User: The target is a type III secretion system SseB-like protein from Kribbella.

Target sequence: MSEYLVAPMEEPDWVVSAEELAAALRERWPLARVGLGAVEGSSMLLEALIPLQPAPRELGVALSGTGQAVTLEPADLEAAAEFAVWFAGTLLPGRGIHLIEPGSMRSVEIVAGVSADEVRAGLT

Starting antibody Fv, numbered sequentially along its heavy (HC) and light (LC) chains: VH: QVQLQESGPGLVAPSQSLSITCTVSGFSLDYSWVNWVRQPPGKGLEWLGMIRSGGGTEYNSALKSRLSISKDNSKSQVFLKMNSLHTDDTARYYCARDTAVRGFYWGQGTTVTVSS VL: DIVLTQSPASLSASVGETVTITCRASGNVNDDLAWYQQKQGKSPQLLVYYADNLEDGVPSRFSGSGSGTQYSLKINSLQPDDFGSYYCQHFYDPYTFGGGTKLEIK

Backbone model:
């Protein structure tokens, strides 16, 4: 299990709504446990735990206080790639976003129509 | 092995504050959510609140004004503080790990008696 | 907040009987519902998660069922070791527990 980042490489002009992300997460992963943190000055706008197949795989998701980056921890690369493609396509269509491995700083751009397998291959 | 161990004061006077420490092992607070639950003698389970892996908190709405949950990931400790104690706050207090895959895994709990 | 209503609050039954405990949610909990058994003087123990999955080591005479807002725990062929309290719980913020069901052996 590792940590991944889903973020733009340049200053974005957009903000992801925590409420929209929560709704989208629950639609895609009905068993996700989701919490909103913005009310009390939390550094995270949203945190989620997503159960994955096969058990006990899981994906931890955190939307930054700016609404412009997502940390994936814990994650495996397969889950991180699938999330990144889904997130970009669902919430940020046509926007410049990357899946980033923080330790190595390797990254893959999430382009329109890219598959999760293609994204995963770009980091292996 | 996942383990949670609560440590509290045992006996506390009314109007004072309660502090309980949950020490965990076998999992990381960087990735896990931890909940607090209490059970008054002879009564049911009452969820008090939680702290998430990134530090976000949520509280039982009836108790929110008196509760504070915090943690220190480097020490593997989660802290519960409750202010303005009443005798009705007498209970066994549990911490529990929340996992996306299943339900709660519970500590053994610690009994707190609020009495003059 | 979602409220879980358990019934019955208490129940007496004989060894060998089948009992059913119900948990009704005031809103949809998307099958993310757990059941716990608590024996006297002990911590709660997970029995069932995601409505119908048995935790490892739980006897197959326990089963969970339900969806949406209606859930049940069934105990077939009741044994003396099944005496205690049972609680349902959901995981849709903020979390709540059902009021509990005390199961007594006749």
């Amino acid at each position: 299990m590792s940590e991944y980042l889903v973020a733009p490489m340049e200053e974005p002009d957009w903000v992801v709504s925590a409420e929209e992300l929560a709704a989208a997460l629950r639609e895609r992963w009905p068993l996700a446990r989701v919490g909103l943190g913005a009310v009390e000055g939390s550094s995270m706008l949203l945190e989620a735990l997503i159960p994955l197949q096969p058990a006990p795989r899981e994906l931890g998701v955190a939307l930054s206080g700016t609404g412009q980056a997502v940390t994936l921890e814990p994650a495996d690369l397969e889950a991180a790639a699938e999330f990144a493609v889904w997130f970009a396509g669902t919430l940020l269509p046509g926007r410049g976003i990357h899946l980033i491995e923080p330790g190595s700083m390797r990254s893959v751009e999430i382009v329109a129509g890219v598959s999760a397998d293609e994204v995963r291959a770009g980091l292996t | 092995q996942v383990q949670l161990q609560e440590s509290g004061p045992g006996l506390v006077a009314p109007s004072q504050s309660l502090s309980i420490t949950c020490t965990v092992s076998g999992f990381s607070l960087d990735y896990s959510w931890v909940n607090w639950v209490r059970q008054p003698p002879g009564k049911g389970l009452e969820w008090l609140g939680m702290i998430r892996s990134g530090g976000g908190t949520e509280y039982n709405s009836a108790l929110k004004s008196r509760l504070s949950i915090s943690k220190d990931n480097s020490k593997s400790q989660v802290f519960l503080k409750m202010n303005s104690l009443h005798t009705d706050d007498t209970a066994r207090y549990y911490c529990a790990r929340d996992t996306a895959v299943r339900g709660f895994y519970w500590g053994q709990g610690t009994t707190v008696t609020v009495s003059s | 907040d979602i409220v879980l209503t358990q019934s019955p609050a208490s129940l007496s039954a004989s060894v060998g009987e089948t009992v059913t405990i119900t948990c009704r949610a005031s809103g949809n909990v998307n099958d993310d519902l757990a059941w716990y058994q608590q024996k006297q003087g002990k911590s709660p123990q997970l029995l069932v998660y995601y409505a119908d999955n048995l935790e490892d080591g739980v006897p197959s005479r326990f089963s969970g069922s339900g969806s949406g807002t209606q859930y049940s725990l069934k105990i077939n062929s009741l044994q003396p070791d099944d005496f205690g309290s049972y609680y349902c719980q959901h995981f849709y913020d903020p979390y709540t527990f059902g009021g509990g069901t005390k199961l007594e052996i006749k």

Advisor: Every structure and shift in binding here comes from prediction, not measurement.

User: The first trial swaps HC W to M at position 33. What happens?

Advisor: HC W33 lies against target R33, V34, E47, A48 and L49. The variant ranks far lower than the start, which remains the working design. No reliable pose emerges, but methionine probably cannot replace the broad ring across these strands.

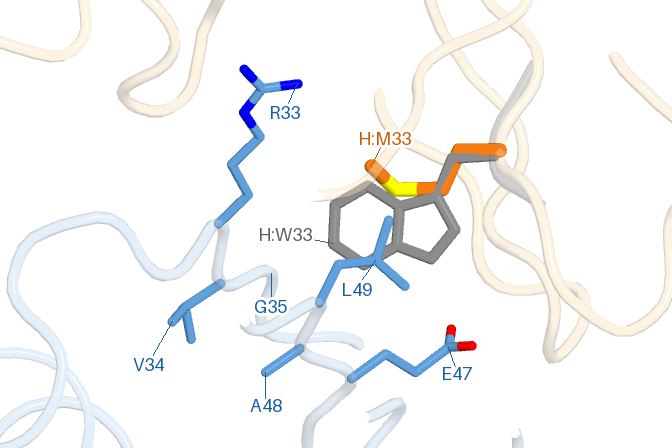
HC W (gray) to M (orange) at position 33, overlaid on the earlier pose, with target R33, V34, E47 and L49 in blue. Only one of the repeated predictions is pictured each time, with dashes for its possible hydrogen bonds; the text counts only contacts that most of the models share.

User: And HC G to K at position 54?

Advisor: HC G54 hydrogen-bonds to target E47 through its backbone. Predicted binding is greatly improved, and this becomes the working design. Lysine keeps that bond, adds another to target S42, rests against M44 and E47, and forms a salt bridge with E73. Its long, positive side chain likely suits this acidic patch.

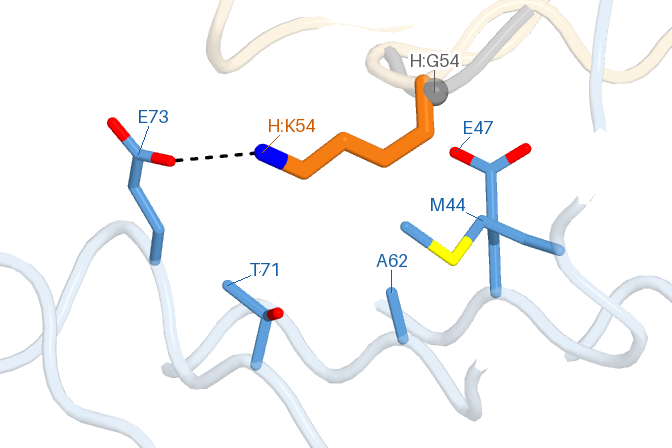
HC G to K at position 54, with target M44, E47 and E73.

User: What about LC N to I at position 30 with LC D to F at position 32?

Advisor: LC N30 grazes target P30 and L31, while LC D32 touches L31 and salt-bridges R33. The pair ranks far lower and is dropped. Both new side chains meet target L31, and phenylalanine also contacts R33 and P51. Target R33 loses the salt bridge and its bond to the HC R102 backbone, a plausible cost, though neither swap is tested alone.

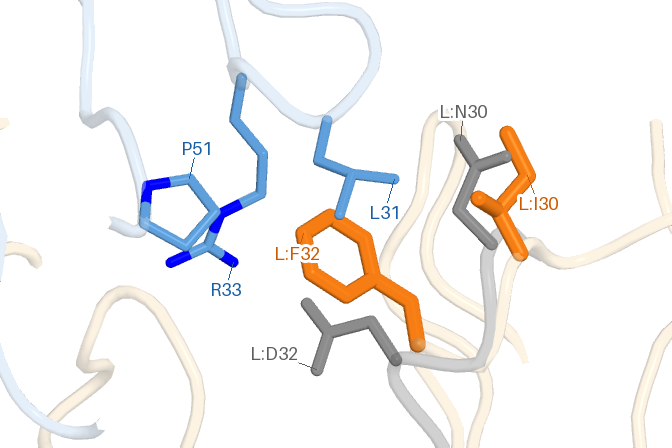
LC N to I at position 30 and D to F at position 32, with the old binder overlaid on the new pose beside target L31, R33 and P51.

User: How does LC D to E at position 32 fare?

Advisor: The aspartate sits against target L31 and pairs with R33. With glutamate, the design is predicted to bind more weakly, so aspartate stays. Both contacts survive and a salt bridge to target R26 appears, but LC Y50 leaves target P51. The extra length may disturb the local fit.

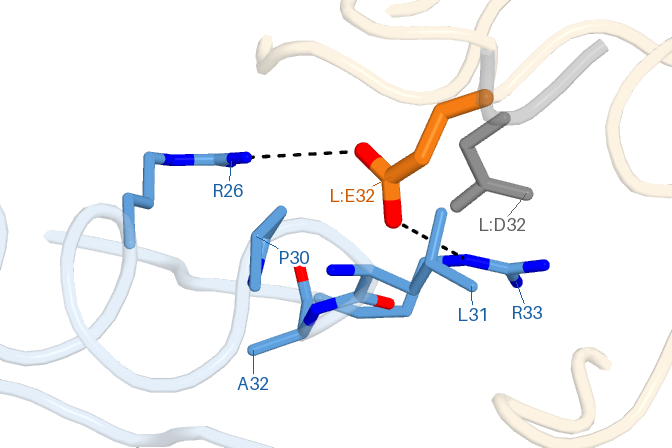
LC D to E at position 32, with target R26, L31 and R33.

User: What about HC W to R at position 33?

Advisor: The tryptophan covers the target strands around V34 and L49. This trial ranks far lower and is discarded. As with methionine, the binder cannot be placed reliably, suggesting that a flexible chain, charged or not, is a poor substitute for the ring.

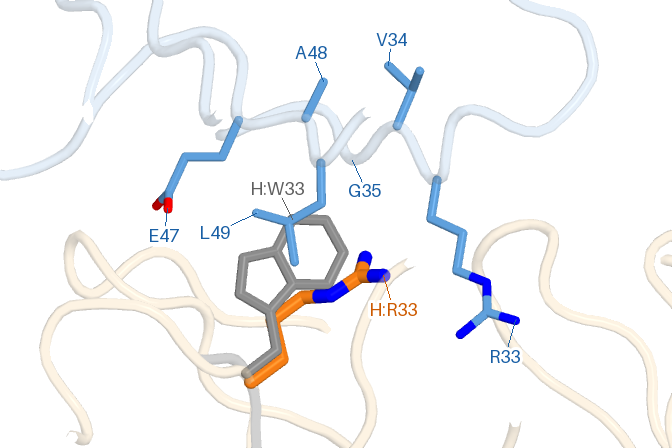
HC W to R at position 33, with target R33, V34, E47 and L49.

User: And LC Y to R at position 92?

Advisor: LC Y92 leans on R26 in a target helix. Predicted binding is essentially unchanged, and tyrosine stays. Arginine hydrogen-bonds to the target P30 backbone, and HC A100 gains a backbone bond to target E58, but repulsion from R26 may offset these gains.

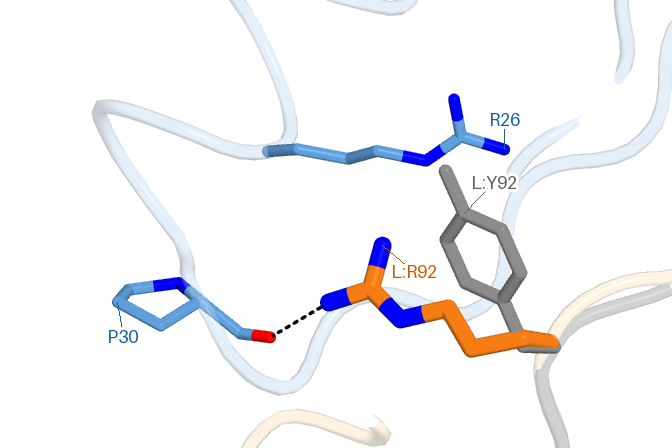
LC Y to R at position 92, with target R26 and P30.

User: What does HC G to V at position 103 do alongside LC N to R at position 30?

Advisor: HC G103 has no consistent target contact, and LC N30 only brushes target P30 and L31. Predicted binding is reduced, so neither swap is kept. Valine skims target R33, while arginine finds no lasting partner. The cost may be indirect, since HC R102 loses its bond to target R33 and LC Y50 loses target P51.

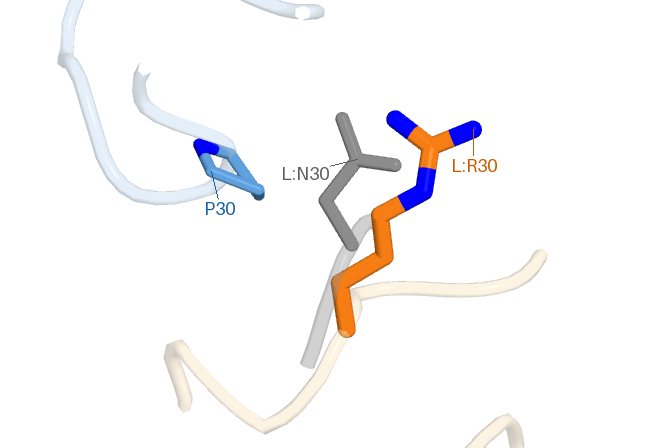
LC N to R at position 30, with target P30.

User: And LC Y to F at position 50?

Advisor: LC Y50 rests on target L31 and P51. The swap ranks about level and is not adopted. Phenylalanine makes the same contacts, so the hydroxyl seems to contribute little.

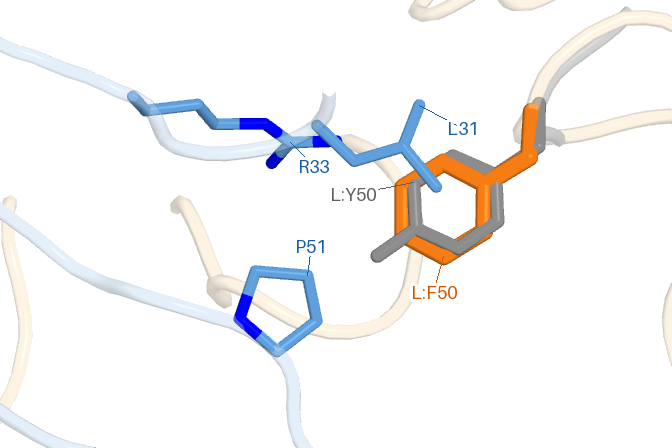
LC Y to F at position 50, with target L31, R33 and P51.

User: What about HC Y to I at position 31 with HC R to E at position 102?

Advisor: HC Y31 touches target E73 and P74, and the HC R102 backbone bonds to target R33. The pair is predicted to bind more tightly, and both enter the working design. The contacts stay the same and do not explain the gain. A negative charge near target R33 may help, but neither swap can be credited alone.

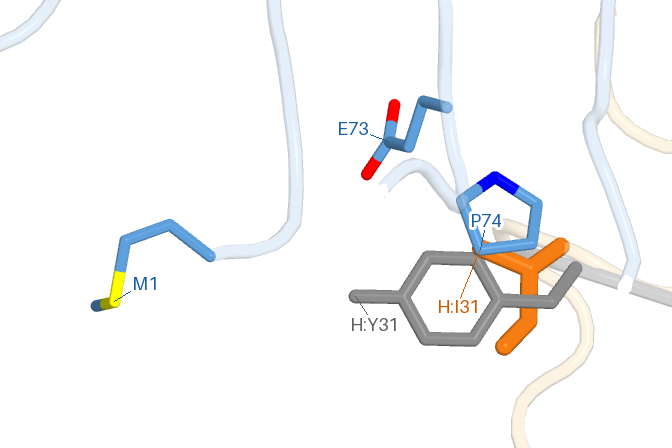
HC Y to I at position 31, with target E73 and P74.

User: How about LC Y to H at position 50?

Advisor: The tyrosine still lies against target L31 and P51. Histidine ranks higher and is carried forward. It keeps both contacts, while LC N30 settles onto target P30 and HC A100 leaves target I50. Since phenylalanine makes little difference, a smaller or more polar ring may be what helps.

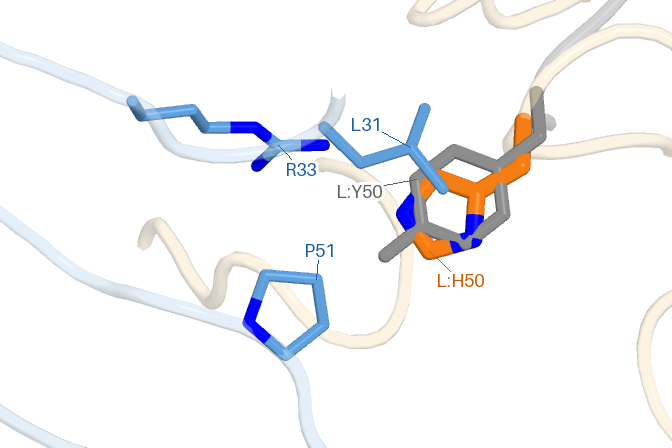
LC Y to H at position 50, with target L31, R33 and P51.

User: And HC R to T at position 52 with HC G to R at position 56?

Advisor: HC R52 contacts target G35 and E47 and bonds to the L36 backbone, while the HC G56 backbone bonds to E47. Predicted binding is sharply reduced, and the working design stands. Threonine hydrogen-bonds to target E47, and the new arginine reaches M44 and the backbone of G35 through G37. However, backbone bonds from HC positions 53 and 56 to E47 vanish, and HC W33 loses target V34. Together the swaps probably unseat this binder loop.

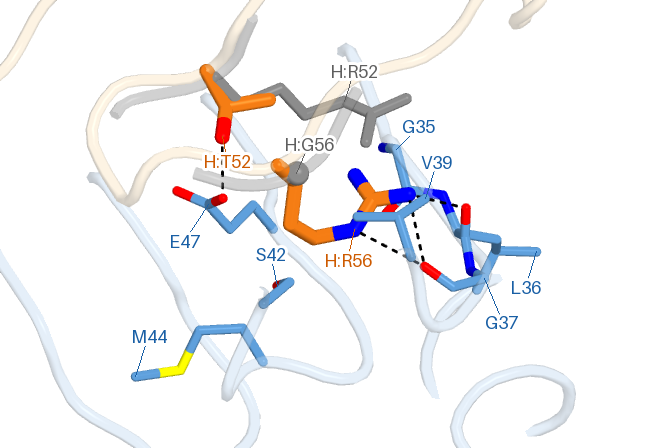
HC R to T at position 52 and G to R at position 56, with target G35, L36, G37, M44 and E47.

User: What happens with LC F to V at position 91?

Advisor: LC F91 presses against target R33. The variant ranks lower, so phenylalanine stays. Valine still touches R33, but HC W33 loses target V34 and LC N30 loses target P30. The larger ring may brace the surrounding interface.

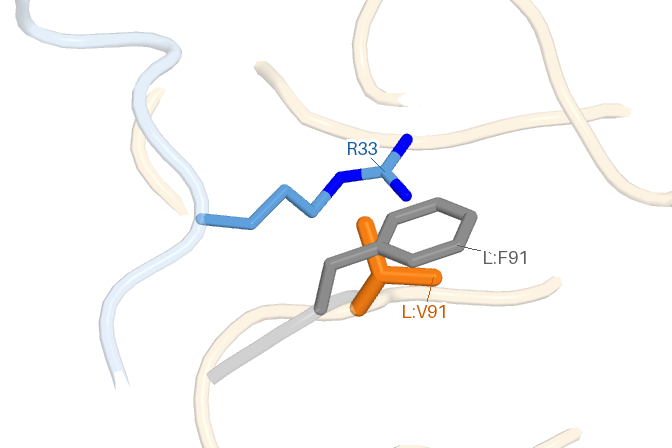
LC F to V at position 91, with target R33.

User: And HC I to F at position 31 with LC D to N at position 93?

Advisor: HC I31 meets target E73 and P74, while LC D93 only skirts V34 through L36. Predicted binding is about the same, and neither swap is retained. Phenylalanine keeps the isoleucine's contacts, and asparagine bonds to the target V34 backbone. A lost hydrogen bond between HC S53 and target E47 may cancel that gain.

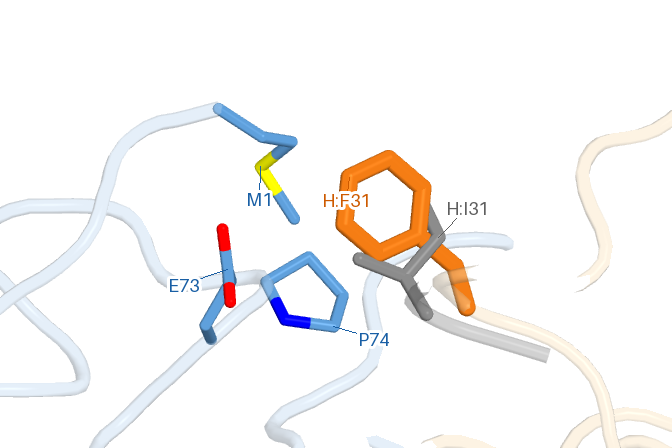
HC I to F at position 31, with target E73 and P74.

User: What about LC Y to R at position 95?

Advisor: LC Y95 hardly reaches target R33. The ranking barely moves, and tyrosine remains. Arginine puts a like charge near R33, while HC A100 regains target I50. Any repulsion appears small or compensated.

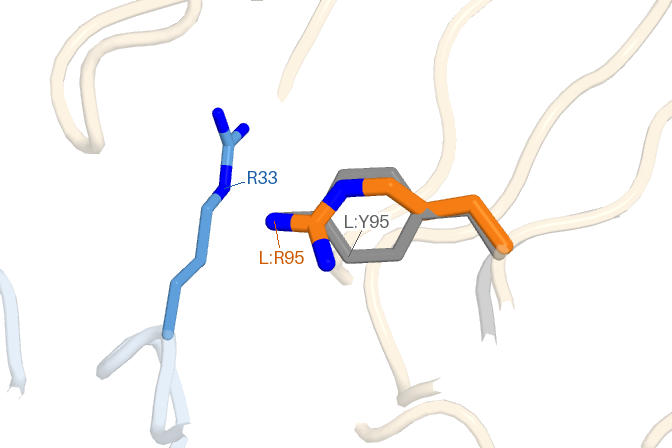
LC Y to R at position 95, with target R33.

User: And HC D to Y at position 98?

Advisor: HC D98 forms a salt bridge with target R33. This trial is predicted to bind more weakly and is set aside. Tyrosine touches and hydrogen-bonds to R33, and HC A100 gains target I50 and E58, but HC W33 loses target V34 and LC N30 loses target P30. A neutral hydrogen bond likely cannot replace the charge pairing.

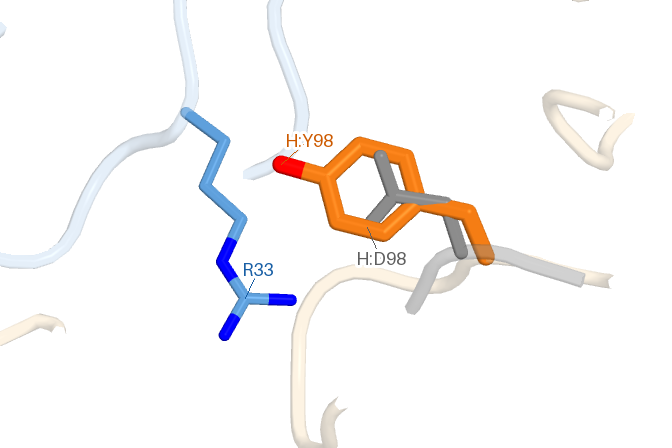
HC D to Y at position 98, with target R33.

User: Which design is best overall, and what does this target want?

Advisor: The working design now ranks far higher than the start, with a confidently modelled interface. It carries HC Y to I at position 31, G to K at position 54 and R to E at position 102, plus LC Y to H at position 50.

Its sequence: VH: QVQLQESGPGLVAPSQSLSITCTVSGFSLDISWVNWVRQPPGKGLEWLGMIRSKGGTEYNSALKSRLSISKDNSKSQVFLKMNSLHTDDTARYYCARDTAVEGFYWGQGTTVTVSS VL: DIVLTQSPASLSASVGETVTITCRASGNVNDDLAWYQQKQGKSPQLLVYHADNLEDGVPSRFSGSGSGTQYSLKINSLQPDDFGSYYCQHFYDPYTFGGGTKLEIK

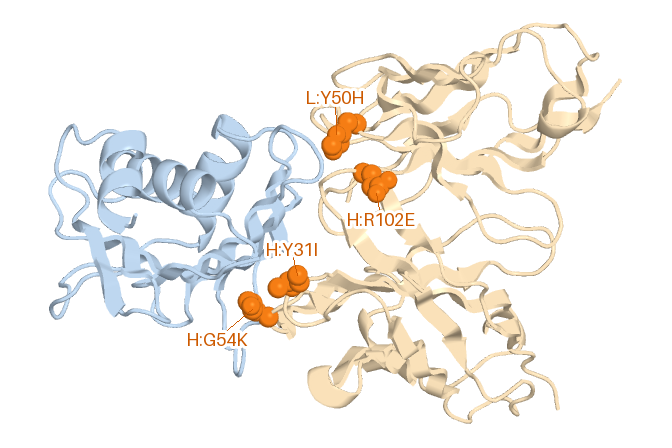
The final complex, with the target pale blue, the binder pale orange and side chains that differ from the start as orange spheres.

The predictions favor surrounding target R33 with aspartates at HC 98 and LC 32, an aromatic ring at LC 91, and backbone bonds from HC 99 and 102. They favor tryptophan at HC 33 across the target strands, HC R52, S53 and G56 around target E47, and lysine at HC 54 reaching target E73. Histidine is the preferred ring at LC 50, beside target L31 and P51. HC I31 and E102 are supported only as a pair.

They disfavor trading HC W33 for a flexible chain, shrinking LC F91, lengthening LC D32, replacing the salt-bridging aspartates with aromatics, or moving the arginine from HC 52 to 56. Extra contacts alone do not ensure tighter predicted binding when established ones are lost.